Antibody edits tried against an ABM domain-containing protein

The target was an ABM domain-containing protein from the Terrabacteria group: MEHVRIATYEIKKGSFQEIADVAKTGMLRTFQEQPGFIRYGLADLGDKTCLSLSLWETRHAADSSVPVAANWVREHMSDRVELRSSLIGDFAFNEGTLAKV
The starting design was an antibody Fv, its heavy chain (H:) and light chain (L:) each numbered sequentially from its own first residue: VH: EVQLQESGPSLVKPSQTLSLTCSVTGDSISRNFWSWIRKFPGNKLEYMGYINIGGYTYYHPSLKSRISITRDTSKNQHYLQLSSVTTEDTATYYCANRHLEYWGEGTLVTVSA VL: DIVLTQSPATLSVTPGDSVSLSCRASQSVLDFLHWYQQKSHESPRLLIKYATERESGIPSRFSGSGSGTDFTLSINSVETEDFGMYFCQQRFRGRNTFGGGTKLEIK

Backbone model:
């Protein structure tokens, strides 16, 4: 069973690409050290809003990731983004057709 | 500068609970992960577990039924409890931060009748 | 569990020699492999993080290489203060484990 954490942030300073570059080197590495981590993605939603999506093997892992993410944002992005929403859910399905990475 | 210091009894009897305190200065424990590691005779290190920023814990599977890691943010301390100890739990116990950059001095705990 | 196998168990050298210490993981840990030094009666000291990144204040004679399953700590021109135990450690997906250690001793 995969558990998804979805968070949205308001971009207060800087571009989405600048934020994404820092997140790919910092937040991804932080998540890769956490139990149950599966996947992390960051998407531009427009209107100074971005989506953080992460997948976790257990509910406990997903729940425990929230304060980890908040701390990383506080330490590295405190003047650039502000959390607008954070939700955790379960996939009814999660299908794809990608043949290579 | 972040400093960590372990404290607690140096001798524990079999079947009792080992209880250790890690006191932290130079940083707030609510802003970091805090780990416990032990070193057995023979220089073998074992990562025991941690408590994360939000108070969530993760434990080594072999210890999961016997270990508890807790914290008291008002005292800037975190704690290790290991129940039902045997002589095989004799080791030097260290506390450390998440990335094991800062270690306490270590405290030898002997389990002996 | 991810087993880290360090070799050799003991390495006897003369100061000025250059040495390499091996750490092999039972499955890929990407670059989440770290190296520690522990001298007698001291706490472990972080040397190299993420396989290749030297920690601040660590002399440049220490370097790390490798990824996935095979990792090496190199010490170029060993100094007398370098003798002691060396451990690798990994944190991939919260599966924190240590290697068995390599003892670096004077010949």
């Amino acid at each position: 069973m995969e558990h998804v954490r979805i968070a949205t942030y308001e971009i207060k300073k800087g571009s989405f690409q600048e934020i994404a570059d820092v997140a790919k080197t910092g937040m991804l590495r932080t998540f890769q050290e956490q139990p149950g981590f599966i996947r992390y993605g960051l998407a531009d939603l427009g209107d100074k809003t971005c989506l953080s999506l992460s997948l976790w093997e257990t509910r406990h892992a997903a729940d425990s990731s929230v304060p980890v993410a908040a701390n990383w944002v506080r330490e590295h992005m405190s003047d650039r983004v502000e959390l607008r929403s954070s939700l955790i859910g379960d996939f009814a399905f999660n299908e794809g057709t990608l043949a290579k990475v | 500068e972040v400093q960590l210091q372990e404290s607690g009894p140096s001798l524990v009897k079999p079947s009792q609970t080992l209880s250790l305190t890690c006191s932290v200065t130079g940083d707030s424990i609510s802003r970091n992960f805090w780990s416990w590691i032990r070193k057995f005779p023979g220089n073998k290190l074992e990562y025991m577990g941690y408590i994360n920023i939000g108070g969530y814990t993760y434990y080594h599977p072999s210890l999961k039924s016997r270990i508890s890691i807790t914290r008291d943010t008002s005292k800037n301390q975190h704690y290790l409890q290991l129940s039902s100890v045997t002589t095989e739990d004799t080791a030097t116990y260290y506390c450390a931060n998440r990335h094991l950059e800062y270690w306490g001095e270590g405290t030898l705990v002997t389990v002996s009748a | 569990d991810i087993v880290l196998t360090q070799s050799p168990a003991t390495l006897s050298v003369t100061p000025g020699d250059s040495v390499s210490l091996s750490c092999r993981a039972s499955q890929s840990v990407l670059d989440f492999l770290h190296w520690y030094q522990q001298k007698s009666h001291e706490s472990p000291r972080l040397l190299i993080k993420y396989a290749t990144e030297r920690e601040s204040g660590i002399p440049s004679r220490f370097s790390g290489s490798g990824s996935g399953t095979d990792f090496t700590l190199s010490i170029n021109s060993v100094e007398t203060e370098d003798f002691g135990m060396y451990f690798c450690q990994q944190r991939f997906r919260g599966r924190n484990t240590f290697g068995g250690g390599t003892k670096l001793e004077i010949k």
Every structure and every binding outcome described here was calculated by computer, and none was measured in a laboratory.

Trial 1 made the edit L:D31->Q/L:E53->L in the starting design, which served as the first running best. The pair brought a predicted loss, so the starting design was kept. L:D31, in the first light-chain CDR loop, and L:E53, in the second, had each formed a salt bridge with the target's R29. In the new model neither L:Q31 nor L:L53 held a steady contact with the target. A likely reason is charge: both replacements are neutral, and neither can attract a positive arginine as an acid does. Because the edits came together, the loss cannot be divided between them.

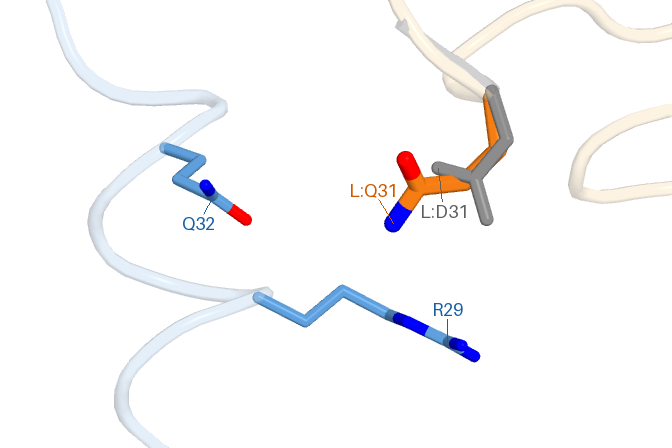
Close-up of L:D31->Q near the target's R29 and Q32, with the old side chain gray, the new one orange and the target's residues blue. The close-ups each come from a single predicted structure, whose polar contacts are dashed; a bond that most other predictions lack is treated as absent in the text.

Trial 2 made the edit H:Y58->N in the second heavy-chain CDR. It ranked about level with the running best in the predictions and was not carried forward. The tyrosine had lain against the target's P35, H60 and S64, with a hydrogen bond to S64. The asparagine kept only a slight contact with P35. Asparagine is smaller and has no aromatic ring, so the thinner contact is easy to understand. That so much contact could go at so little predicted cost suggests that the tyrosine had not been contributing much here.

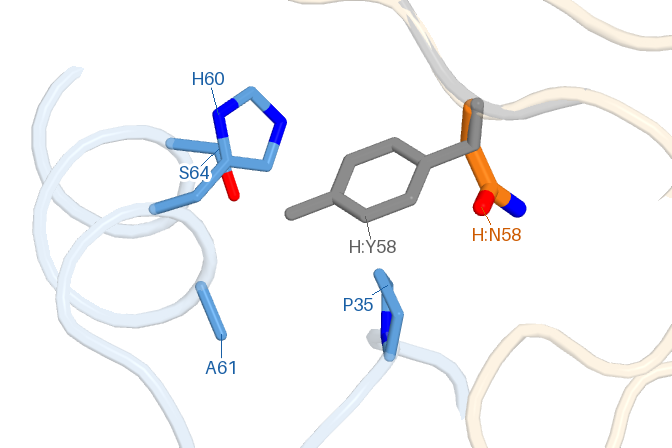
Close-up of H:Y58->N with the target's P35, H60, A61 and S64.

Trial 3 made the edit H:G54->F/H:Y56->W/L:Y50->D. Computed binding went down sharply, and the running best stayed as it was. Before the change, H:Y56 had covered the target's H60, D63, S64 and P67, H:G54 had lightly touched P67, and L:Y50 had rested on R29 and E33 with a hydrogen bond to E33. With the three edits in place, the model gave no trustworthy placement of the antibody, so there were no new contacts to compare. One plausible contributor is L:D50, which would bring a negative charge towards the target's negative E33. The trial cannot show how much each edit mattered.

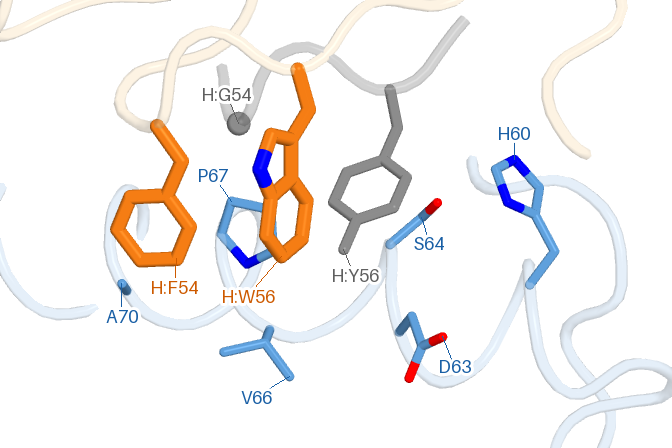
Close-up of H:Y56->W and H:G54->F with the target's H60, D63, S64, V66, P67 and A70.

Trial 4 made the edit L:E53->D, returning to one of the positions from trial 1. Predicted affinity was essentially unchanged, and the edit was not adopted. The glutamate's salt bridge with the target's R29 disappeared from the model, and the shorter aspartate made no steady contact in its place. Aspartate is still negatively charged, however, which may be why the shortening cost so little. By itself, then, the modelled loss of this one salt bridge did not lower the ranking.

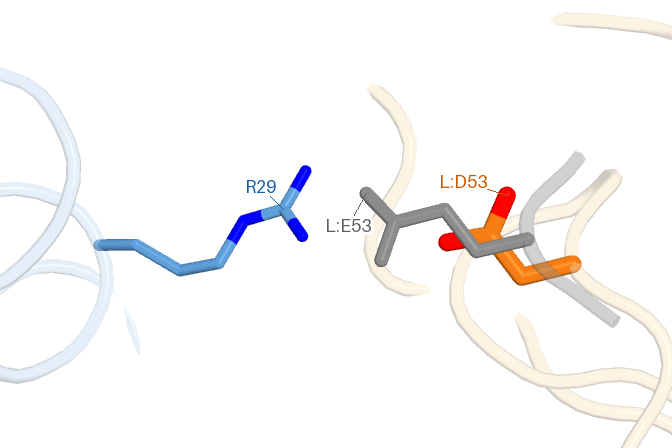
Close-up of L:E53->D with the target's R29.

Trial 5 made the edit H:Y56->S/L:F32->Q/L:Y50->D. The result was a large predicted loss, and the running best was again retained. H:Y56 had its broad contact with the target's H60, D63, S64 and P67, while L:F32, in the first light-chain CDR, had lain against R29, Q32 and E33 beside L:Y50. Once more the model offered no reliable arrangement of the complex. Replacing two large aromatic residues with smaller polar ones probably removed much of the contact surface, but L:Y50->D was also present, so no single edit can be blamed.

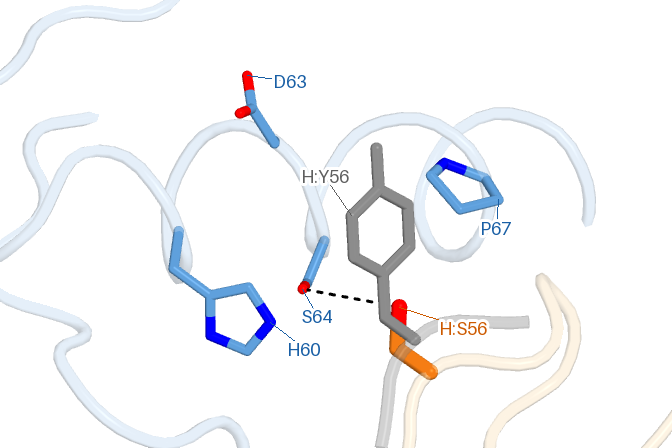
Close-up of H:Y56->S with the target's H60, D63, S64 and P67.

Trial 6 made the edit H:N52->W, alone, in the second heavy-chain CDR. It ranked far worse by prediction and was dropped. The asparagine's side chain had formed a hydrogen bond to the backbone of the target's S64. With tryptophan there, the antibody could not be placed with any confidence. The probable difficulty is size: a bulky aromatic group took the place of a small polar one. Since this was a lone edit, the outcome can be assigned to position 52.

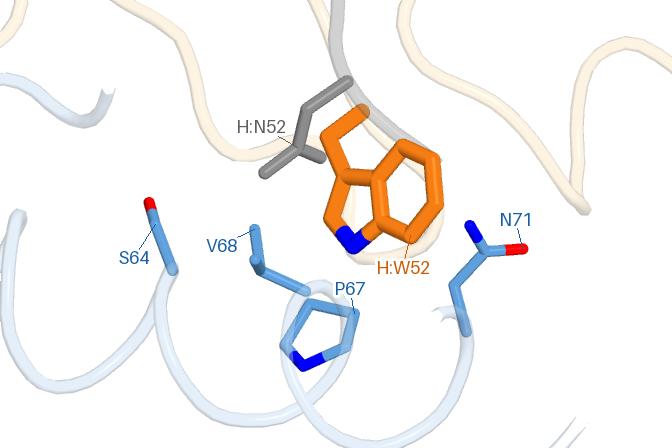
Close-up of H:N52->W with the target's S64, P67, V68 and N71.

Trial 7 made the edit H:I53->P/H:R98->K/L:F92->L. Here computed binding went up, and the triple edit became the new running best. H:P53 kept the contact that H:I53 had made with the target's N71. In the third heavy-chain CDR, H:R98 had formed a salt bridge with E33, whereas H:K98 only grazed T30. L:L92, like the phenylalanine before it, touched Q32 lightly. Elsewhere, the backbone of H:R31 gained a hydrogen bond to N71 and H:N52 gained contact with V68, while the backbone hydrogen bond from H:T57 to H60 and the contact of L:Y50 with E33 were lost. This mixed picture does not explain the gain, and the three edits share the credit.

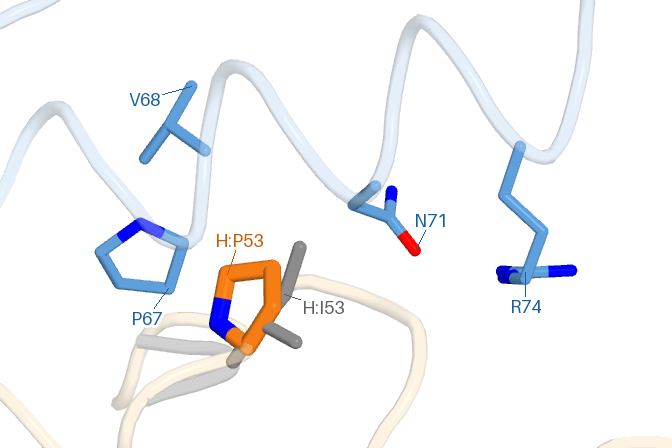
Close-up of H:I53->P with the target's P67, V68, N71 and R74.

Trial 8 made the edit L:L92->H in the third light-chain CDR. Predicted affinity decreased, and L:L92 stayed in the running best. Leucine and histidine both made only a light contact with the target's Q32. Histidine is more polar than leucine, but the contacts show no penalty that would account for the loss.

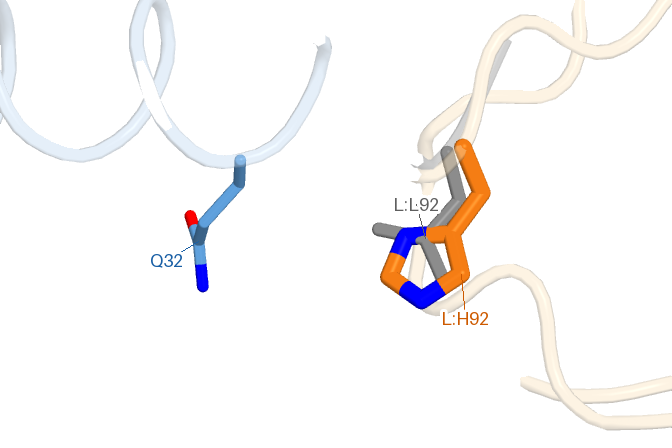
Close-up of L:L92->H with the target's Q32.

Trial 9 made the edit L:F32->L. It ranked better by prediction and was carried forward into the running best. The smaller, non-aromatic leucine still lay against the target's R29, Q32 and E33, just as the phenylalanine had. Around it, hydrogen bonds were exchanged: the backbone of H:N32 took over from that of H:R31 in bonding to N71, and L:H34 bonded to E33 while H:H99 and L:Y50 stopped doing so. Leucine's size may simply suit this spot better, though the contacts alone do not prove it.

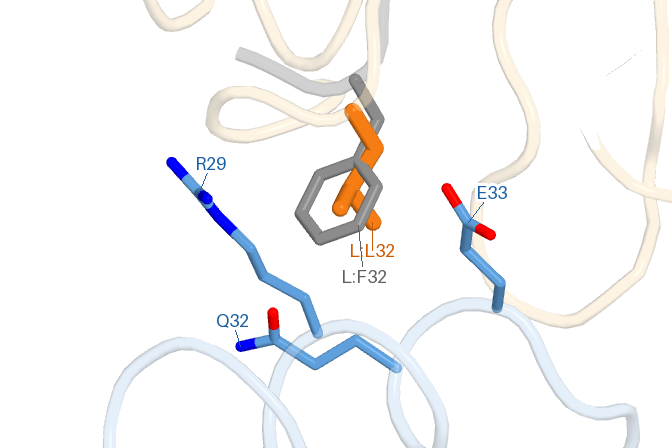
Close-up of L:F32->L with the target's R29, Q32 and E33.

Trial 10 made the edit H:N32->M/L:L32->V. This was a large predicted loss, and the running best did not change. L:V32 kept its contact with the target's E33 but lost those with R29 and Q32, as might be expected of a smaller side chain. On the heavy chain, H:M32 lost the backbone hydrogen bond to N71, although the backbone of H:R31 formed one instead. L:Y50 also regained a hydrogen bond to E33. The two edits were never separated, so the blame stays shared.

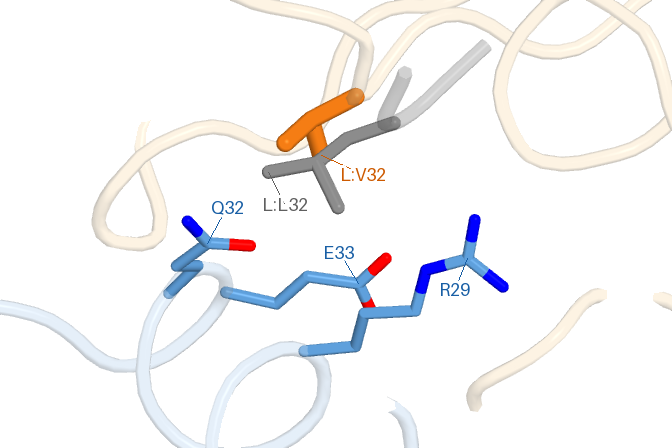
Close-up of L:L32->V with the target's R29, Q32 and E33.

Trial 11 made the edit H:G54->D/L:L30->F/L:L92->I. Computed binding fell a long way, and none of the three was kept. H:D54 pressed against the target's P67, which the glycine had only brushed. L:F30 and L:I92 made light contacts much like those of the leucines they replaced. Meanwhile H:N52 lost its hydrogen bond to the backbone of S64, H:F33 lost its contact with Q34, and the backbone of H:N32 lost its bond to N71; H:K98 gained a hydrogen bond to Q34. A charged side chain against a nonpolar proline is a poor match and may have contributed, but the other edits cannot be excluded.

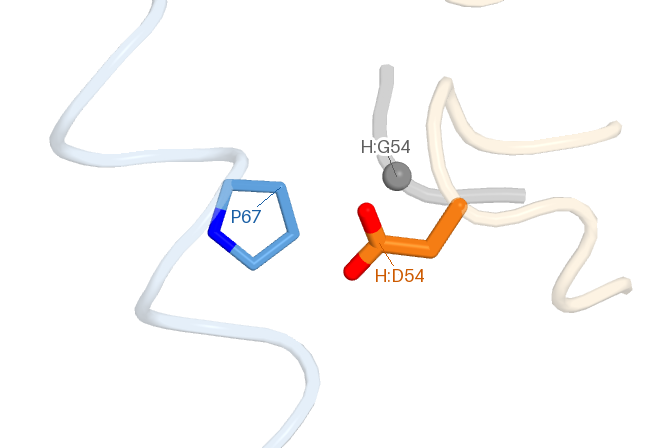
Close-up of H:G54->D with the target's P67.

Trial 12 made the edit L:D31->W/L:E53->D/L:G94->W. It ranked far worse in the predictions, and the running best stood. L:W31 lost the salt bridge with the target's R29, while L:D53 this time kept its own. L:W94 preserved the backbone hydrogen bond that L:G94 had made with E33 and added contact with P35. H:Y58 gained contact with H60 and a hydrogen bond to S64, but H:P53 lost contact with P67 and L:L32 lost contact with R29. The neutral tryptophan at position 31 gave up an attraction between opposite charges, which is one possible cause among several.

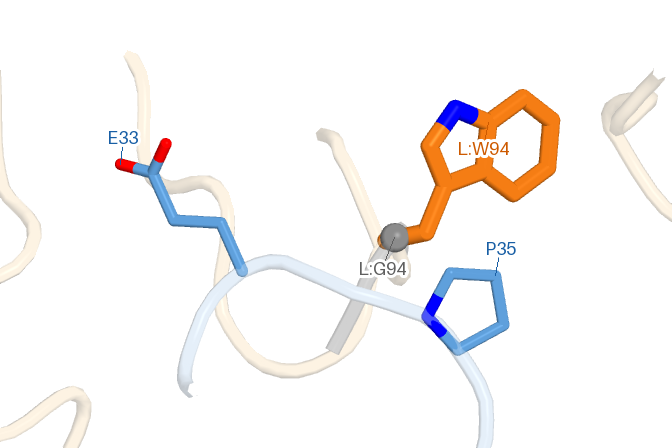
Close-up of L:G94->W with the target's E33 and P35.

Trial 13 made the edit H:N32->Q/H:T57->V/L:D31->E. The outcome was a predicted tie, so the running best was left alone. H:Q32 lost the backbone hydrogen bond to the target's N71 and touched N71 and E75 only lightly. H:T57 had barely met H60, and H:V57 made no steady contact. L:E31 kept the salt bridge with R29, as its unchanged negative charge would suggest. Taken together, the substitutions were tolerated.

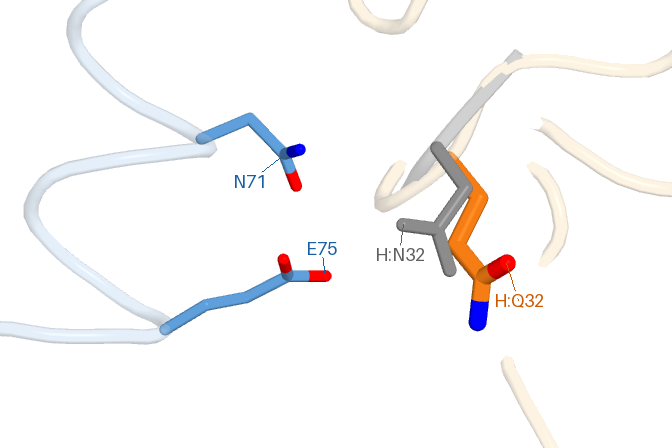
Close-up of H:N32->Q with the target's N71 and E75.

Trial 14 made the edit H:Y58->N/H:E101->A, bringing back the asparagine from trial 2 in a changed background. Predicted affinity increased, and the pair joined the running best. By now H:Y58 was touching only the target's P35, and H:N58 kept that contact despite its smaller size. H:E101, in the third heavy-chain CDR, had no steady contact with the target before the edit, and H:A101 had none after it. The contacts therefore leave the gain unexplained, and H:E101->A was not tested alone.

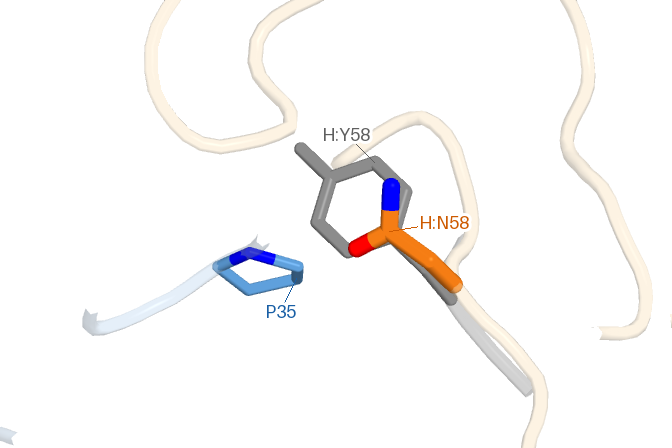
Close-up of H:Y58->N with the target's P35.

Trial 15 made the edit L:G94->F. It caused a large predicted loss and was rejected. The backbone hydrogen bond with the target's E33 survived, and the phenylalanine added contact with P35, yet H:N32 lost a hydrogen bond to N71 and L:L30 lost contact with Q32. A large side chain where glycine had none probably disturbed the surrounding fit. As a lone edit, it ties this result to position 94.

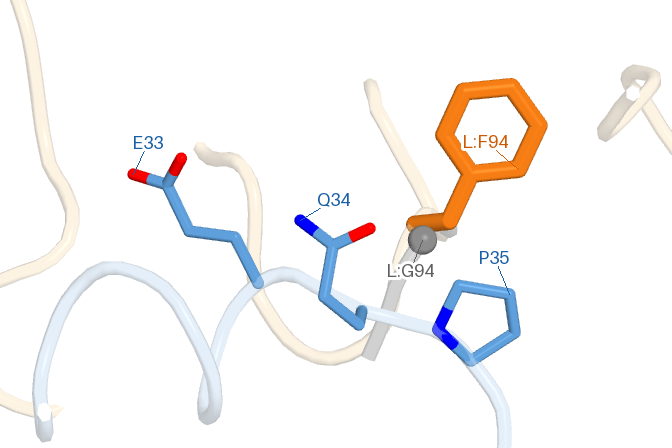
Close-up of L:G94->F with the target's E33, Q34 and P35.

Trial 16 made the edit H:G54->A. It gave a predicted loss, and H:G54 was retained. Both residues touched the target's P67 only lightly. Around them, H:N52 exchanged its hydrogen bond to the backbone of S64 for another bond to S64, H:Y50 lost its hydrogen bond to Q34, and the backbone bond to N71 passed from H:N32 to H:R31. Even alanine's small added bulk may have been unwelcome here.

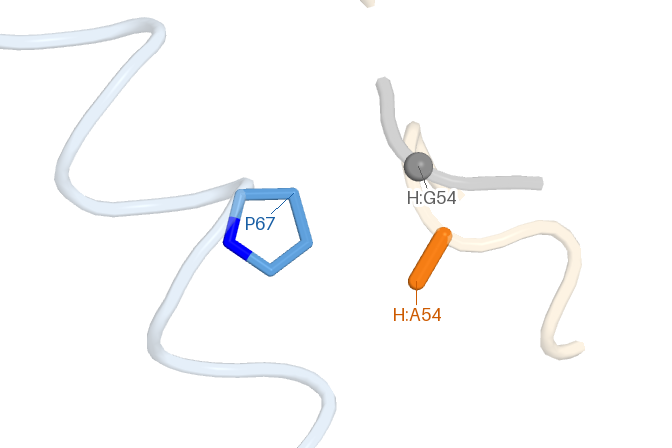
Close-up of H:G54->A with the target's P67.

The overall best was therefore the running best set in trial 14, which ranked far better than the starting design in the predictions. It combined H:I53->P/H:Y58->N/H:R98->K/H:E101->A with L:F32->L/L:F92->L.

The final design: VH: EVQLQESGPSLVKPSQTLSLTCSVTGDSISRNFWSWIRKFPGNKLEYMGYINPGGYTNYHPSLKSRISITRDTSKNQHYLQLSSVTTEDTATYYCANKHLAYWGEGTLVTVSA VL: DIVLTQSPATLSVTPGDSVSLSCRASQSVLDLLHWYQQKSHESPRLLIKYATERESGIPSRFSGSGSGTDFTLSINSVETEDFGMYFCQQRLRGRNTFGGGTKLEIK

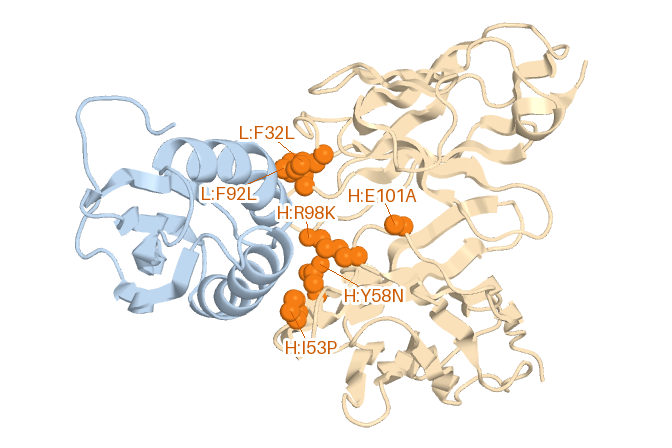
The whole final complex, with the target pale blue, the binder pale orange and the side chains that differ from the start shown as orange spheres.

What the predictions favor is a binder that answers the target's charges from the light chain and fits closely along its helix from the heavy chain. Near the target's R29, they favor acids at L:31 and L:53: aspartate or glutamate was tolerated at either position, while the neutral replacements appeared only in losing combinations. At L:32, leucine did better than phenylalanine; valine and glutamine fared badly, but only alongside other edits. L:Y50 is best left alone, since aspartate there featured in two large predicted losses, never by itself. L:R91 and L:R93 formed salt bridges with E33 and E57 in the final model, though neither was varied.

Glycine is the clear preference at L:94, where phenylalanine alone was heavily penalized, and at H:54, where even alanine alone ranked worse. At H:52, the small polar asparagine that bonds to the backbone of S64 should not give way to tryptophan. H:Y56 covers H60, D63, S64 and P67, and its replacements failed only in company, so keeping it is the cautious choice. Asparagine is acceptable at H:58. Proline at H:53, lysine at H:98, leucine at L:92 and alanine at H:101 all arrived in winning combinations, so their separate value remains uncertain. The broadest caution is that added contact was no guarantee of a better ranking: large side chains at L:94 gained contact with P35 and still went with large predicted losses.